Biochemist: Which surface of the target does this minibinder cover? The target is a DNA-binding response regulator from the Alteromonas/Salinimonas group, possibly just one domain of it.

Target sequence: MLGKQVLHILVVENDPVTASSITRVMTGLGWQVDFAASGRAAQKLHLEKEYDVVLLDVALPDVEGTQLCAQIKQQQPSPPVLFISATEKGVATLPHHPGDDIAPDVSDIKDIIARCQALATSASFPVSA

Starting binder: SEQLRRDIETETHELGVLADYLKRAKATLARAKKALAAAGGHDPKKLKAVRDAKHAVEFVKMQYPKVLRELQRDLAQ

Modelled complex:
């Protein structure tokens, strides 16, 4: 019946409407979602748990999203990161690294879901190969 | 322990950020309600904006107690 992958997502988001909307859809899919409103809380959760994808706002109250991504990548194994931004201009300037992605429209939650699924699939087998 | 102290500091910080989040979510809800009323109360896009803003307020209200319980648990150690 359900060949669906249950994903474990860390949502790091500065905007309450965006965070709420994304989390509701992910939870409705049966995914397990943890939330952090700050970079500090996100880093604590990353050290405590393994996530399939980290959904990361580039504009956090205490740290730039690219800095948090670098901190996450220092810990191995590191999850893929899906960047989101309130502005398309900011998203266009983010570096594209293997294993990471950018969702250009935070309101397109179906696209965010699809990108999370793709990232989780690409990342899950390098250790087992 | 050093890790426990860092956890308490992180939890305390997150509560402050969530309090600001709640303030912003309530402001967004208030603006969405005003925009809906100004449009006559039936605009589908503005109705959705009010619903989404209400969900955001409730979302933050759910997150705050979770972090508070973590802090209280860590302080009791």
């Amino acid at each position: 019946m359900l060949g669906k992958q249950v994903l474990h997502i860390l949502v790091v988001e500065n905007d309450p409407v965006t965070a709420s909307s994304i989390t509701r859809v992910m939870t409705g899919l049966g995914w397990q979602v943890d939330f952090a409103a700050s970079g500090r809380a996100a880093q604590k959760l990353h050290l405590e748990k393994e996530y399939d994808v980290v959904l990361l706002d580039v504009a956090l109250p205490d740290v730039e999203g690219t800095q948090l991504c670098a901190q996450i990548k220092q810990q191995q194994p590191s999850p893929p990161v899906l960047f989101i931004s309130a502005t398309e201009k900011g998203v266009a300037t983010l570096p594209h690294h293997p294993g990471d992605d950018i969702a250009p429209d935070v309101s397109d939650i179906k696209d965010i879901i699809a990108r999370c699924q793709a990232l989780a699939t690409s990342a899950s087998f390098p250790v087992s190969a | 322990s050093e890790q426990l102290r860092r956890d308490i500091e992180t939890e305390t910080h997150e509560l402050g950020v969530l309090a600001d989040y709640l303030k912003r979510a309530k402001a967004t809800l208030a603006r969405a309600k005003k925009a809906l009323a100004a449009a006559g109360g039936h605009d589908p896009k503005k109705l959705k904006a009010v619903r989404d803003a209400k969900h955001a307020v409730e979302f933050v209200k759910m997150q705050y107690p979770k972090v508070l319980r973590e802090l209280q648990r860590d302080l009791a150690q």

Structural biologist: It covers two target helices and the strands and loops beside them. The binder's first helix runs from the target's R40, A41 and K44, across the A37–S38 loop, to N14 and P16. Its second helix lies against target residues from P16 to R24 and reaches F35. All the structures and outcomes here are computational predictions, and none has been measured experimentally.

Biochemist: Round one is H55→L, in the binder's second helix. What happens?

Structural biologist: It scores level with the starting design, which remains the incumbent. Like histidine, leucine rests against the target's R24. The hydrogen bond to the target's S20 comes from the binder's backbone and survives the swap.

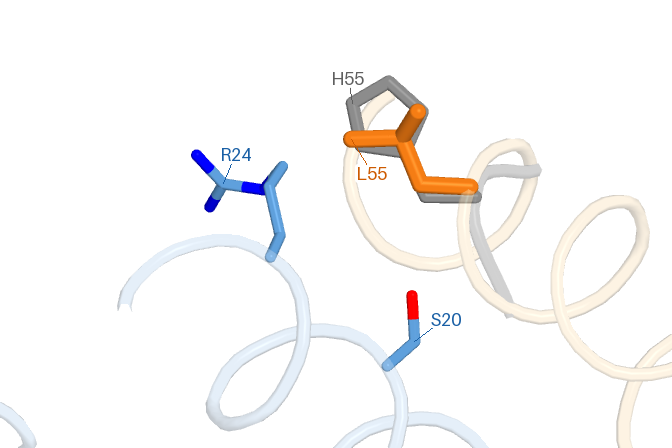
H55→L beside the target's S20 and R24, with the old side chain gray, the new one orange and target residues blue. The close-ups each come from a single predicted structure, whose polar contacts are dashed; some don't hold up in repeat predictions, and the text doesn't count them.

Biochemist: And A56→R, next door?

Structural biologist: Computed binding goes down sharply. Arginine still touches the target's P16 and V17, as alanine does, but binder Y21 loses its hydrogen bond to the backbone of target E13. A long, charged side chain probably fits this nonpolar spot poorly and disturbs its surroundings.

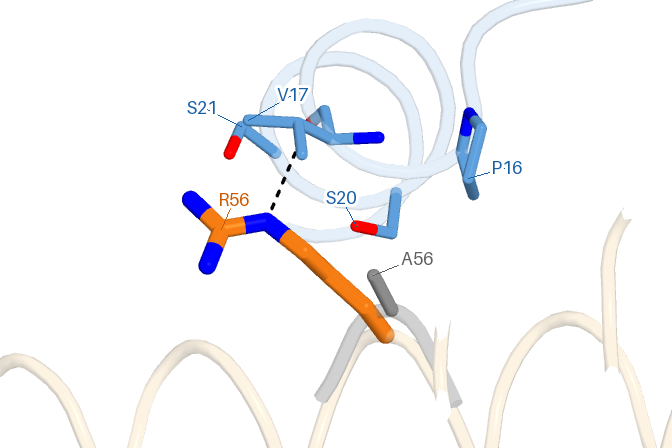
A56→R with the target's P16, V17, S20 and S21.

Biochemist: What does T28→Q do in the first helix?

Structural biologist: Computed binding holds steady. Threonine only grazes the target's V17, while the longer glutamine forms a hydrogen bond with target D15. At this exposed edge, the bond may be worth little more than one to water.

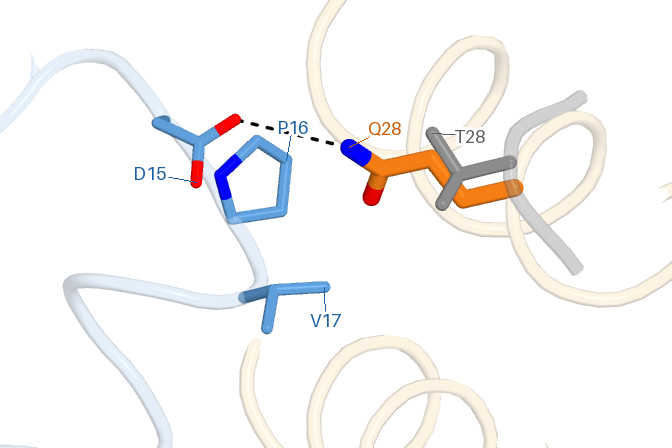
T28→Q with the target's D15, P16 and V17.

Biochemist: What about T28→S?

Structural biologist: It also ties with the incumbent. Serine brushes the target's V17 just as lightly, so threonine's methyl group seems to add little. T28 stays.

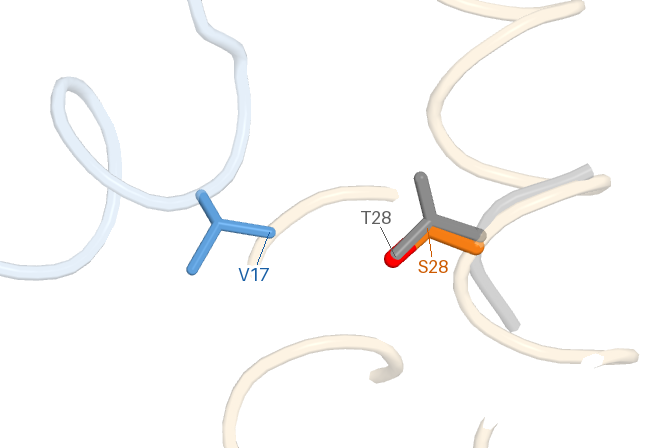
T28→S near the target's V17.

Biochemist: Round five is P65→R, in the second helix.

Structural biologist: That is predicted to stabilize the complex, and it becomes the incumbent. Neither residue makes a lasting contact with the target, and binder Y21 even stops leaning on target D15, so the contacts don't explain the gain. Proline lacks the backbone NH that a helix uses for hydrogen bonding, so removing it may steady this helix.

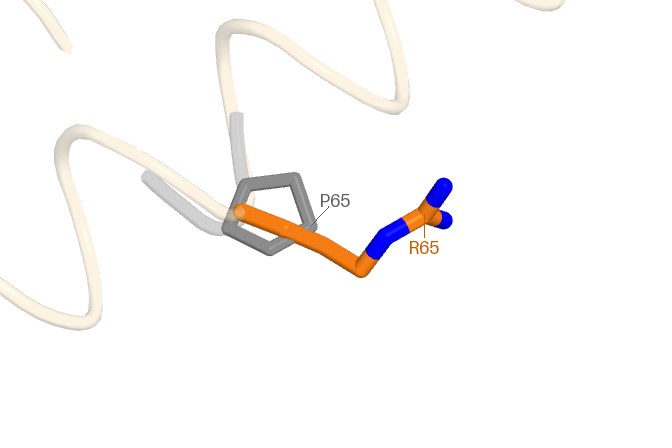
P65→R, with no target residue near enough to be drawn.

Biochemist: How does H55→L fare with R65 in place?

Structural biologist: It scores on a par with the new incumbent. Leucine stays against the target's R24, but this time the backbone bond to target S20 disappears. Binder D52 gains a salt bridge with that same arginine, while binder R51 brings a like charge close to it. These shifts may cancel, and H55 is retained.

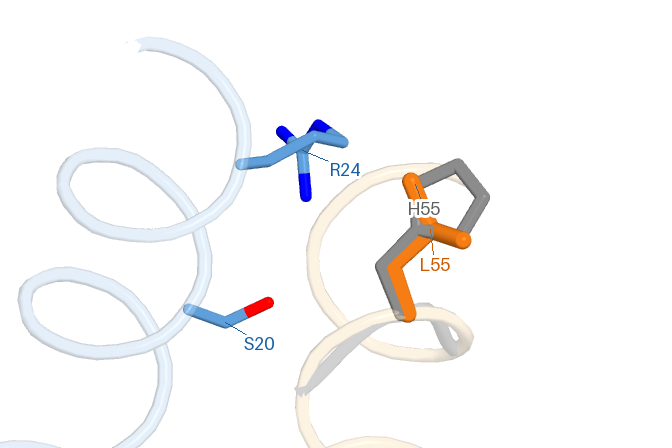
H55→L in the R65 binder, with the target's S20 and R24.

Biochemist: Back in the first helix, what comes of E14→L?

Structural biologist: It scores far below the incumbent. Glutamate hydrogen-bonds to the backbone of target A37 and S38 and to the S38 side chain, while lying against A37 and A41. Leucine cannot make those bonds and keeps only A41. Binder D7 and T10 lose contacts with the target's K44, R40 and A41, although binder Y21 and R24 gain some around target D15 and N14. The glutamate appears to pin this stretch of helix to the loop.

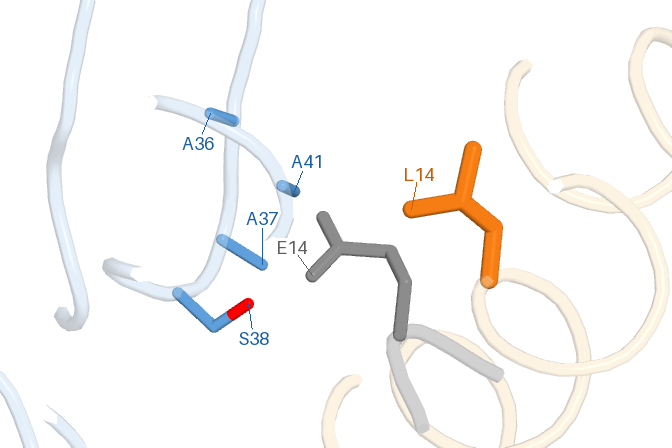
E14→L with the target's A36, A37, S38 and A41.

Biochemist: And the binder's V17→I?

Structural biologist: Computed binding is essentially unchanged, so valine stays. In the incumbent it touches the target's A37 and P61, whereas isoleucine touches A37 and S38. Either branched, nonpolar side chain seems to cover A37 adequately.

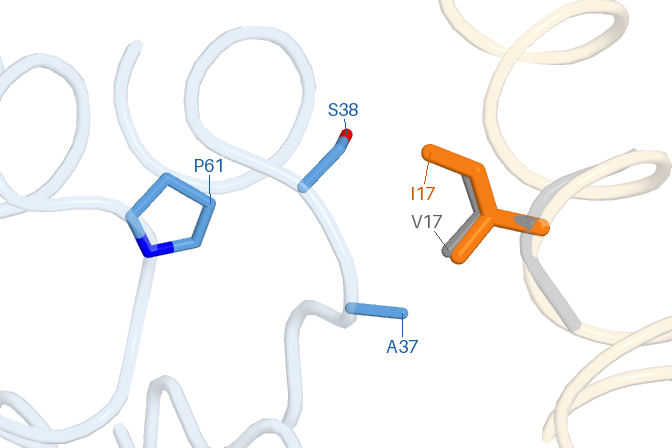
Binder V17→I with the target's A37, S38 and P61.

Biochemist: Round nine brings F59→R, in the second helix.

Structural biologist: It is predicted to destabilize the complex severely. The phenylalanine ring lies across the target's A19, S20, T23 and F35, a broad, uncharged patch suited to an aromatic group. With arginine, the binder adopts a different pose, and the new side chain forms a salt bridge with target D15. That ion pair apparently cannot make up for the lost fit.

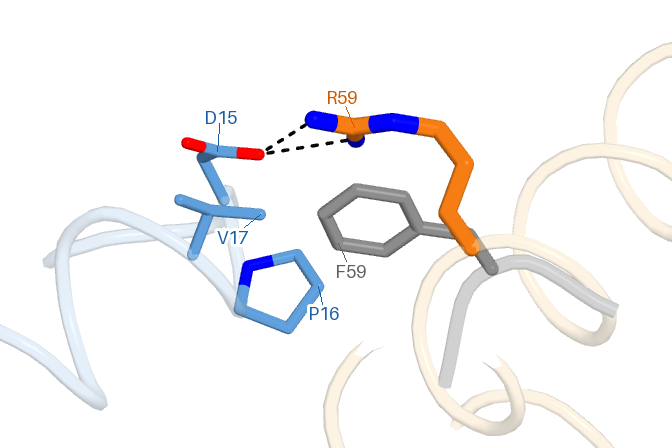
F59→R with the target's D15, P16 and V17, showing the old binder laid onto the new pose.

Biochemist: What about E14→Q, which keeps the side chain's shape?

Structural biologist: Computed binding goes down steeply. Like leucine, glutamine keeps only the contact with target A41, losing the hydrogen bonds to A37 and S38. Binder T10 also comes away from target A41, and binder L18 from A37, though binder Y21 regains target D15. Since even a close polar match fares badly, the loop probably favors the charged carboxylate, which can accept hydrogen bonds at both oxygens.

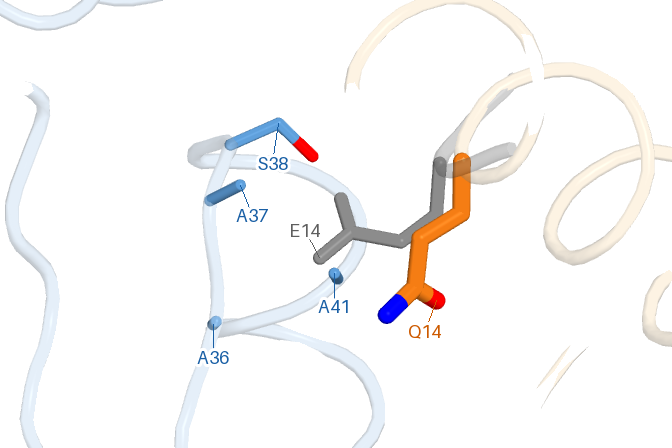
E14→Q with the target's A36, A37, S38 and A41.

Biochemist: And A56→R, now that the binder carries R65?

Structural biologist: Again it scores far below the incumbent. Arginine keeps alanine's contacts with the target's P16 and V17, but binder R24 loses its hydrogen bonds to target N14, and binder A25 lifts off P16. In both backgrounds the losses fall on the first helix, which suggests that the extra bulk pushes it away.

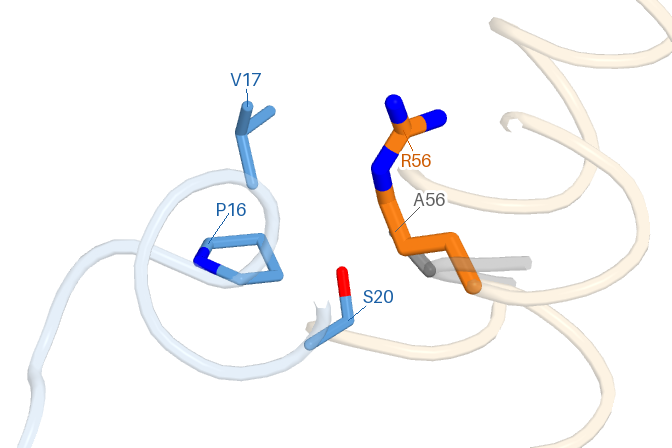
A56→R in the R65 binder, with the target's P16, V17 and S20.

Biochemist: What happens with the binder's own R24→H?

Structural biologist: Computed binding hardly moves, and arginine stays. It hydrogen-bonds to both the backbone and the side chain of target N14, while the shorter histidine has no persistent contact. Those bonds look dispensable, so their loss alone is unlikely to explain the A56→R result.

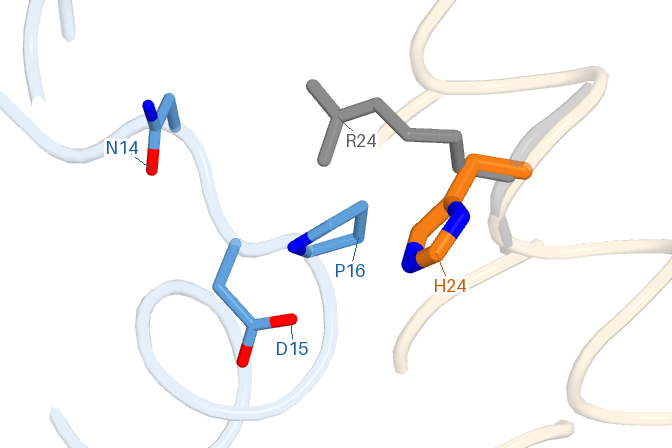
Binder R24→H with the target's N14, D15 and P16.

Biochemist: Round thirteen is H55→F.

Structural biologist: It scores about even with the incumbent and is not adopted. Phenylalanine lies against the target's R24, as histidine does, but the backbone bond to target S20 is gone. Histidine, leucine and phenylalanine all seem able to cover part of that arginine's long side chain.

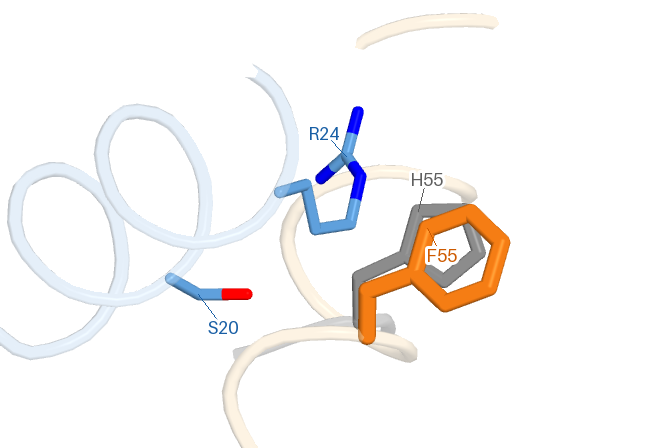
H55→F with the target's S20 and R24.

Biochemist: How about L18→S, in the first helix?

Structural biologist: It is predicted to destabilize the complex greatly. Leucine rests on the target's A37, and the small, polar serine makes no steady contact. Binder E14 also loses its hold on A37, including the backbone hydrogen bond, and binder T10 leaves target A41, while binder Y21 picks up target D15. Leucine's bulk may help seat the glutamate on the loop.

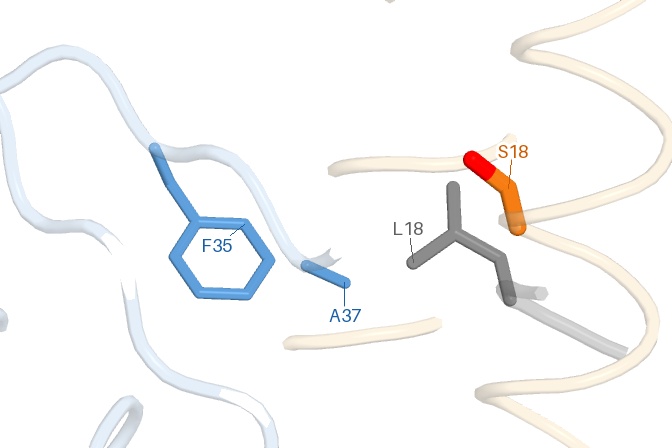
L18→S with the target's F35 and A37.

Biochemist: And L18→G?

Structural biologist: It scores below the incumbent, though by less than serine. The contact with target A37 vanishes, as does binder E14's bond to the A37 backbone. Binder T10 loses target R40 and A41, and binder Y21 again meets target D15. Both replacements point to a need for nonpolar bulk here, but the contacts don't show why glycine costs less.

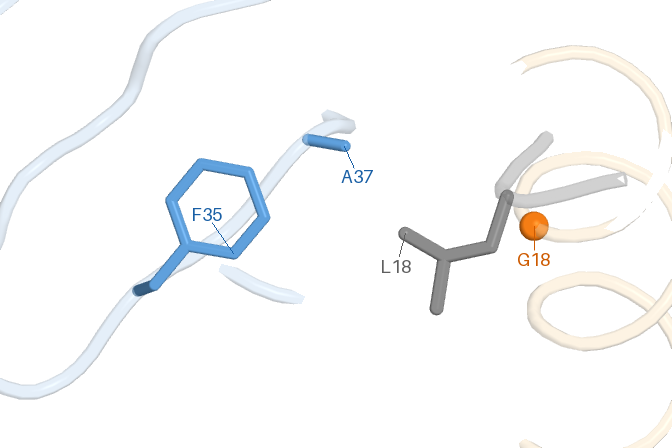
L18→G with the target's F35 and A37.

Biochemist: A turn further along that helix, what does Y21→M do?

Structural biologist: Computed binding goes up, and this becomes the incumbent, with R65 carried along. Tyrosine hydrogen-bonds to the backbone of the target's E13, N14 and D15, and touches N14, P16, F35 and A37. Methionine gives up the hydrogen bonds and A37 but stays against N14, P16 and F35. The lost contacts cannot account for a gain by themselves. Perhaps a flexible, nonpolar chain fits more easily than a rigid ring whose hydroxyl must shed water.

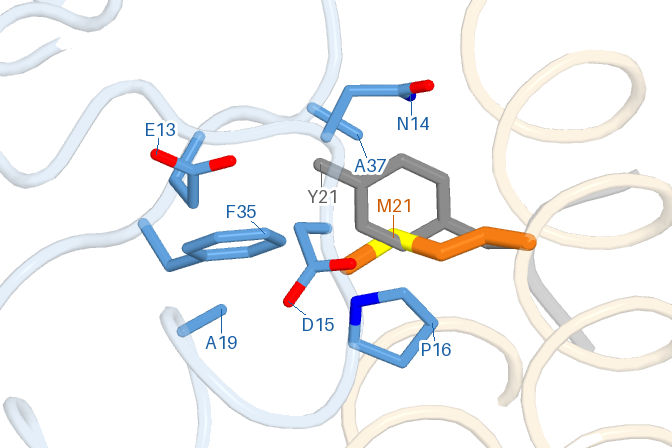
Y21→M with the target's E13, N14, D15, P16, A19, F35 and A37.

Biochemist: Round seventeen is H13→E, also in the first helix.

Structural biologist: It scores level with the M21 incumbent. Histidine touches the target's R40 and D62 and hydrogen-bonds to D62. Glutamate stays against R40 and forms a salt bridge with it, but gives up D62, and binder V17 loses target P61. It looks like an even trade between oppositely charged neighbors.

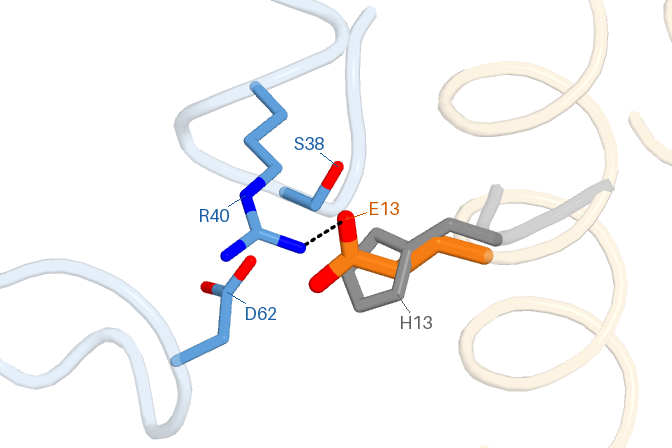
H13→E with the target's S38, R40 and D62.

Biochemist: And H13→Q?

Structural biologist: There is no clear change in computed binding, so histidine stays. Glutamine's amide, both a donor and an acceptor, hydrogen-bonds to the target's R40 and D62 while still lying against R40. Binder E9 adds a salt bridge to R40, and binder T10 a hydrogen bond. Water probably competes well for these partners, leaving little net benefit.

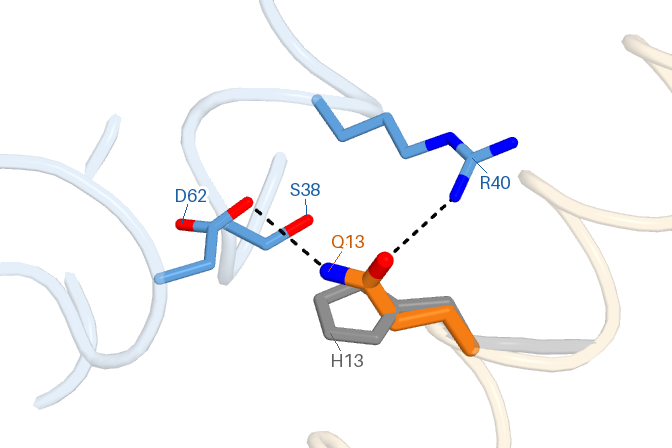
H13→Q with the target's S38, R40 and D62.

Biochemist: What does K66→R do in the second helix?

Structural biologist: It ties with the incumbent, and lysine is kept. Lysine just skims the target's D34, whereas arginine reaches the backbone of target F35 with a hydrogen bond. Binder H55 also gains a hydrogen bond to the target's R24. These additions seem too peripheral to matter much.

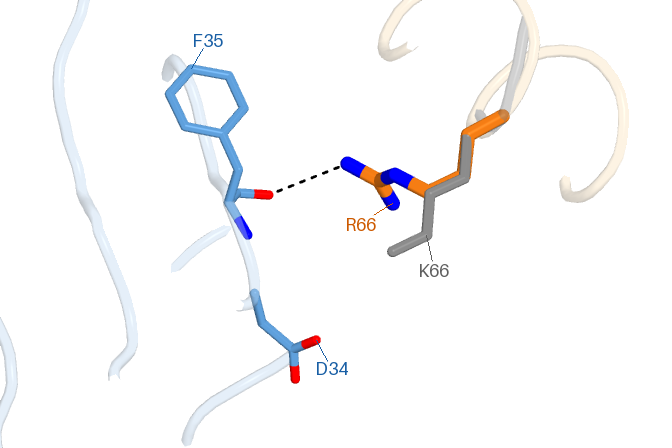
K66→R with the target's D34 and F35.

Biochemist: So which design comes out best overall?

Structural biologist: The one carrying P65→R and Y21→M. It scores far above the starting design, and its interface is predicted with confidence.

Final binder: SEQLRRDIETETHELGVLADMLKRAKATLARAKKALAAAGGHDPKKLKAVRDAKHAVEFVKMQYRKVLRELQRDLAQ

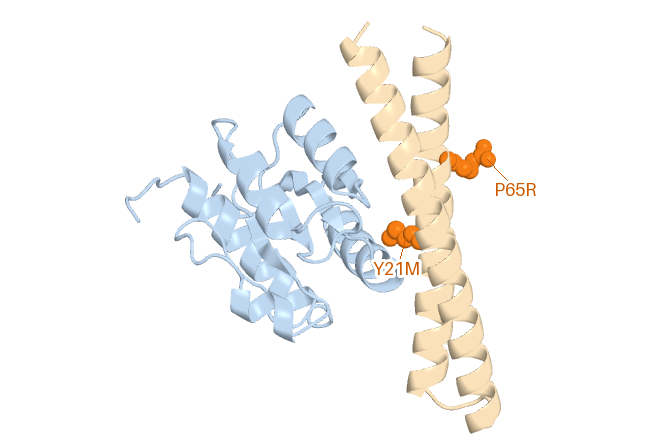
The whole final complex, with the target pale blue, the binder pale orange and the side chains that differ from the start as orange spheres.

Biochemist: What does this target want from a binder?

Structural biologist: The predictions favor a firm hold on the target's A37–S38 loop, with glutamate at binder position 14 to accept its hydrogen bonds and a bulky nonpolar residue such as leucine at 18. They also favor filling the neighboring surface with uncharged side chains: phenylalanine at binder position 59 over target A19, S20, T23 and F35, methionine rather than tyrosine at 21, and a small alanine at 56 against target P16 and V17. Away from the interface, arginine is preferred to proline at 65, possibly for the helix's sake.

Binder positions 13, 17, 24, 28, 55 and 66 tolerate the replacements tried, and extra hydrogen bonds or salt bridges there bring no clear predicted gain. The things to avoid are removing the carboxylate at 14, shrinking the side chain at 18, and putting arginine at 56 or 59.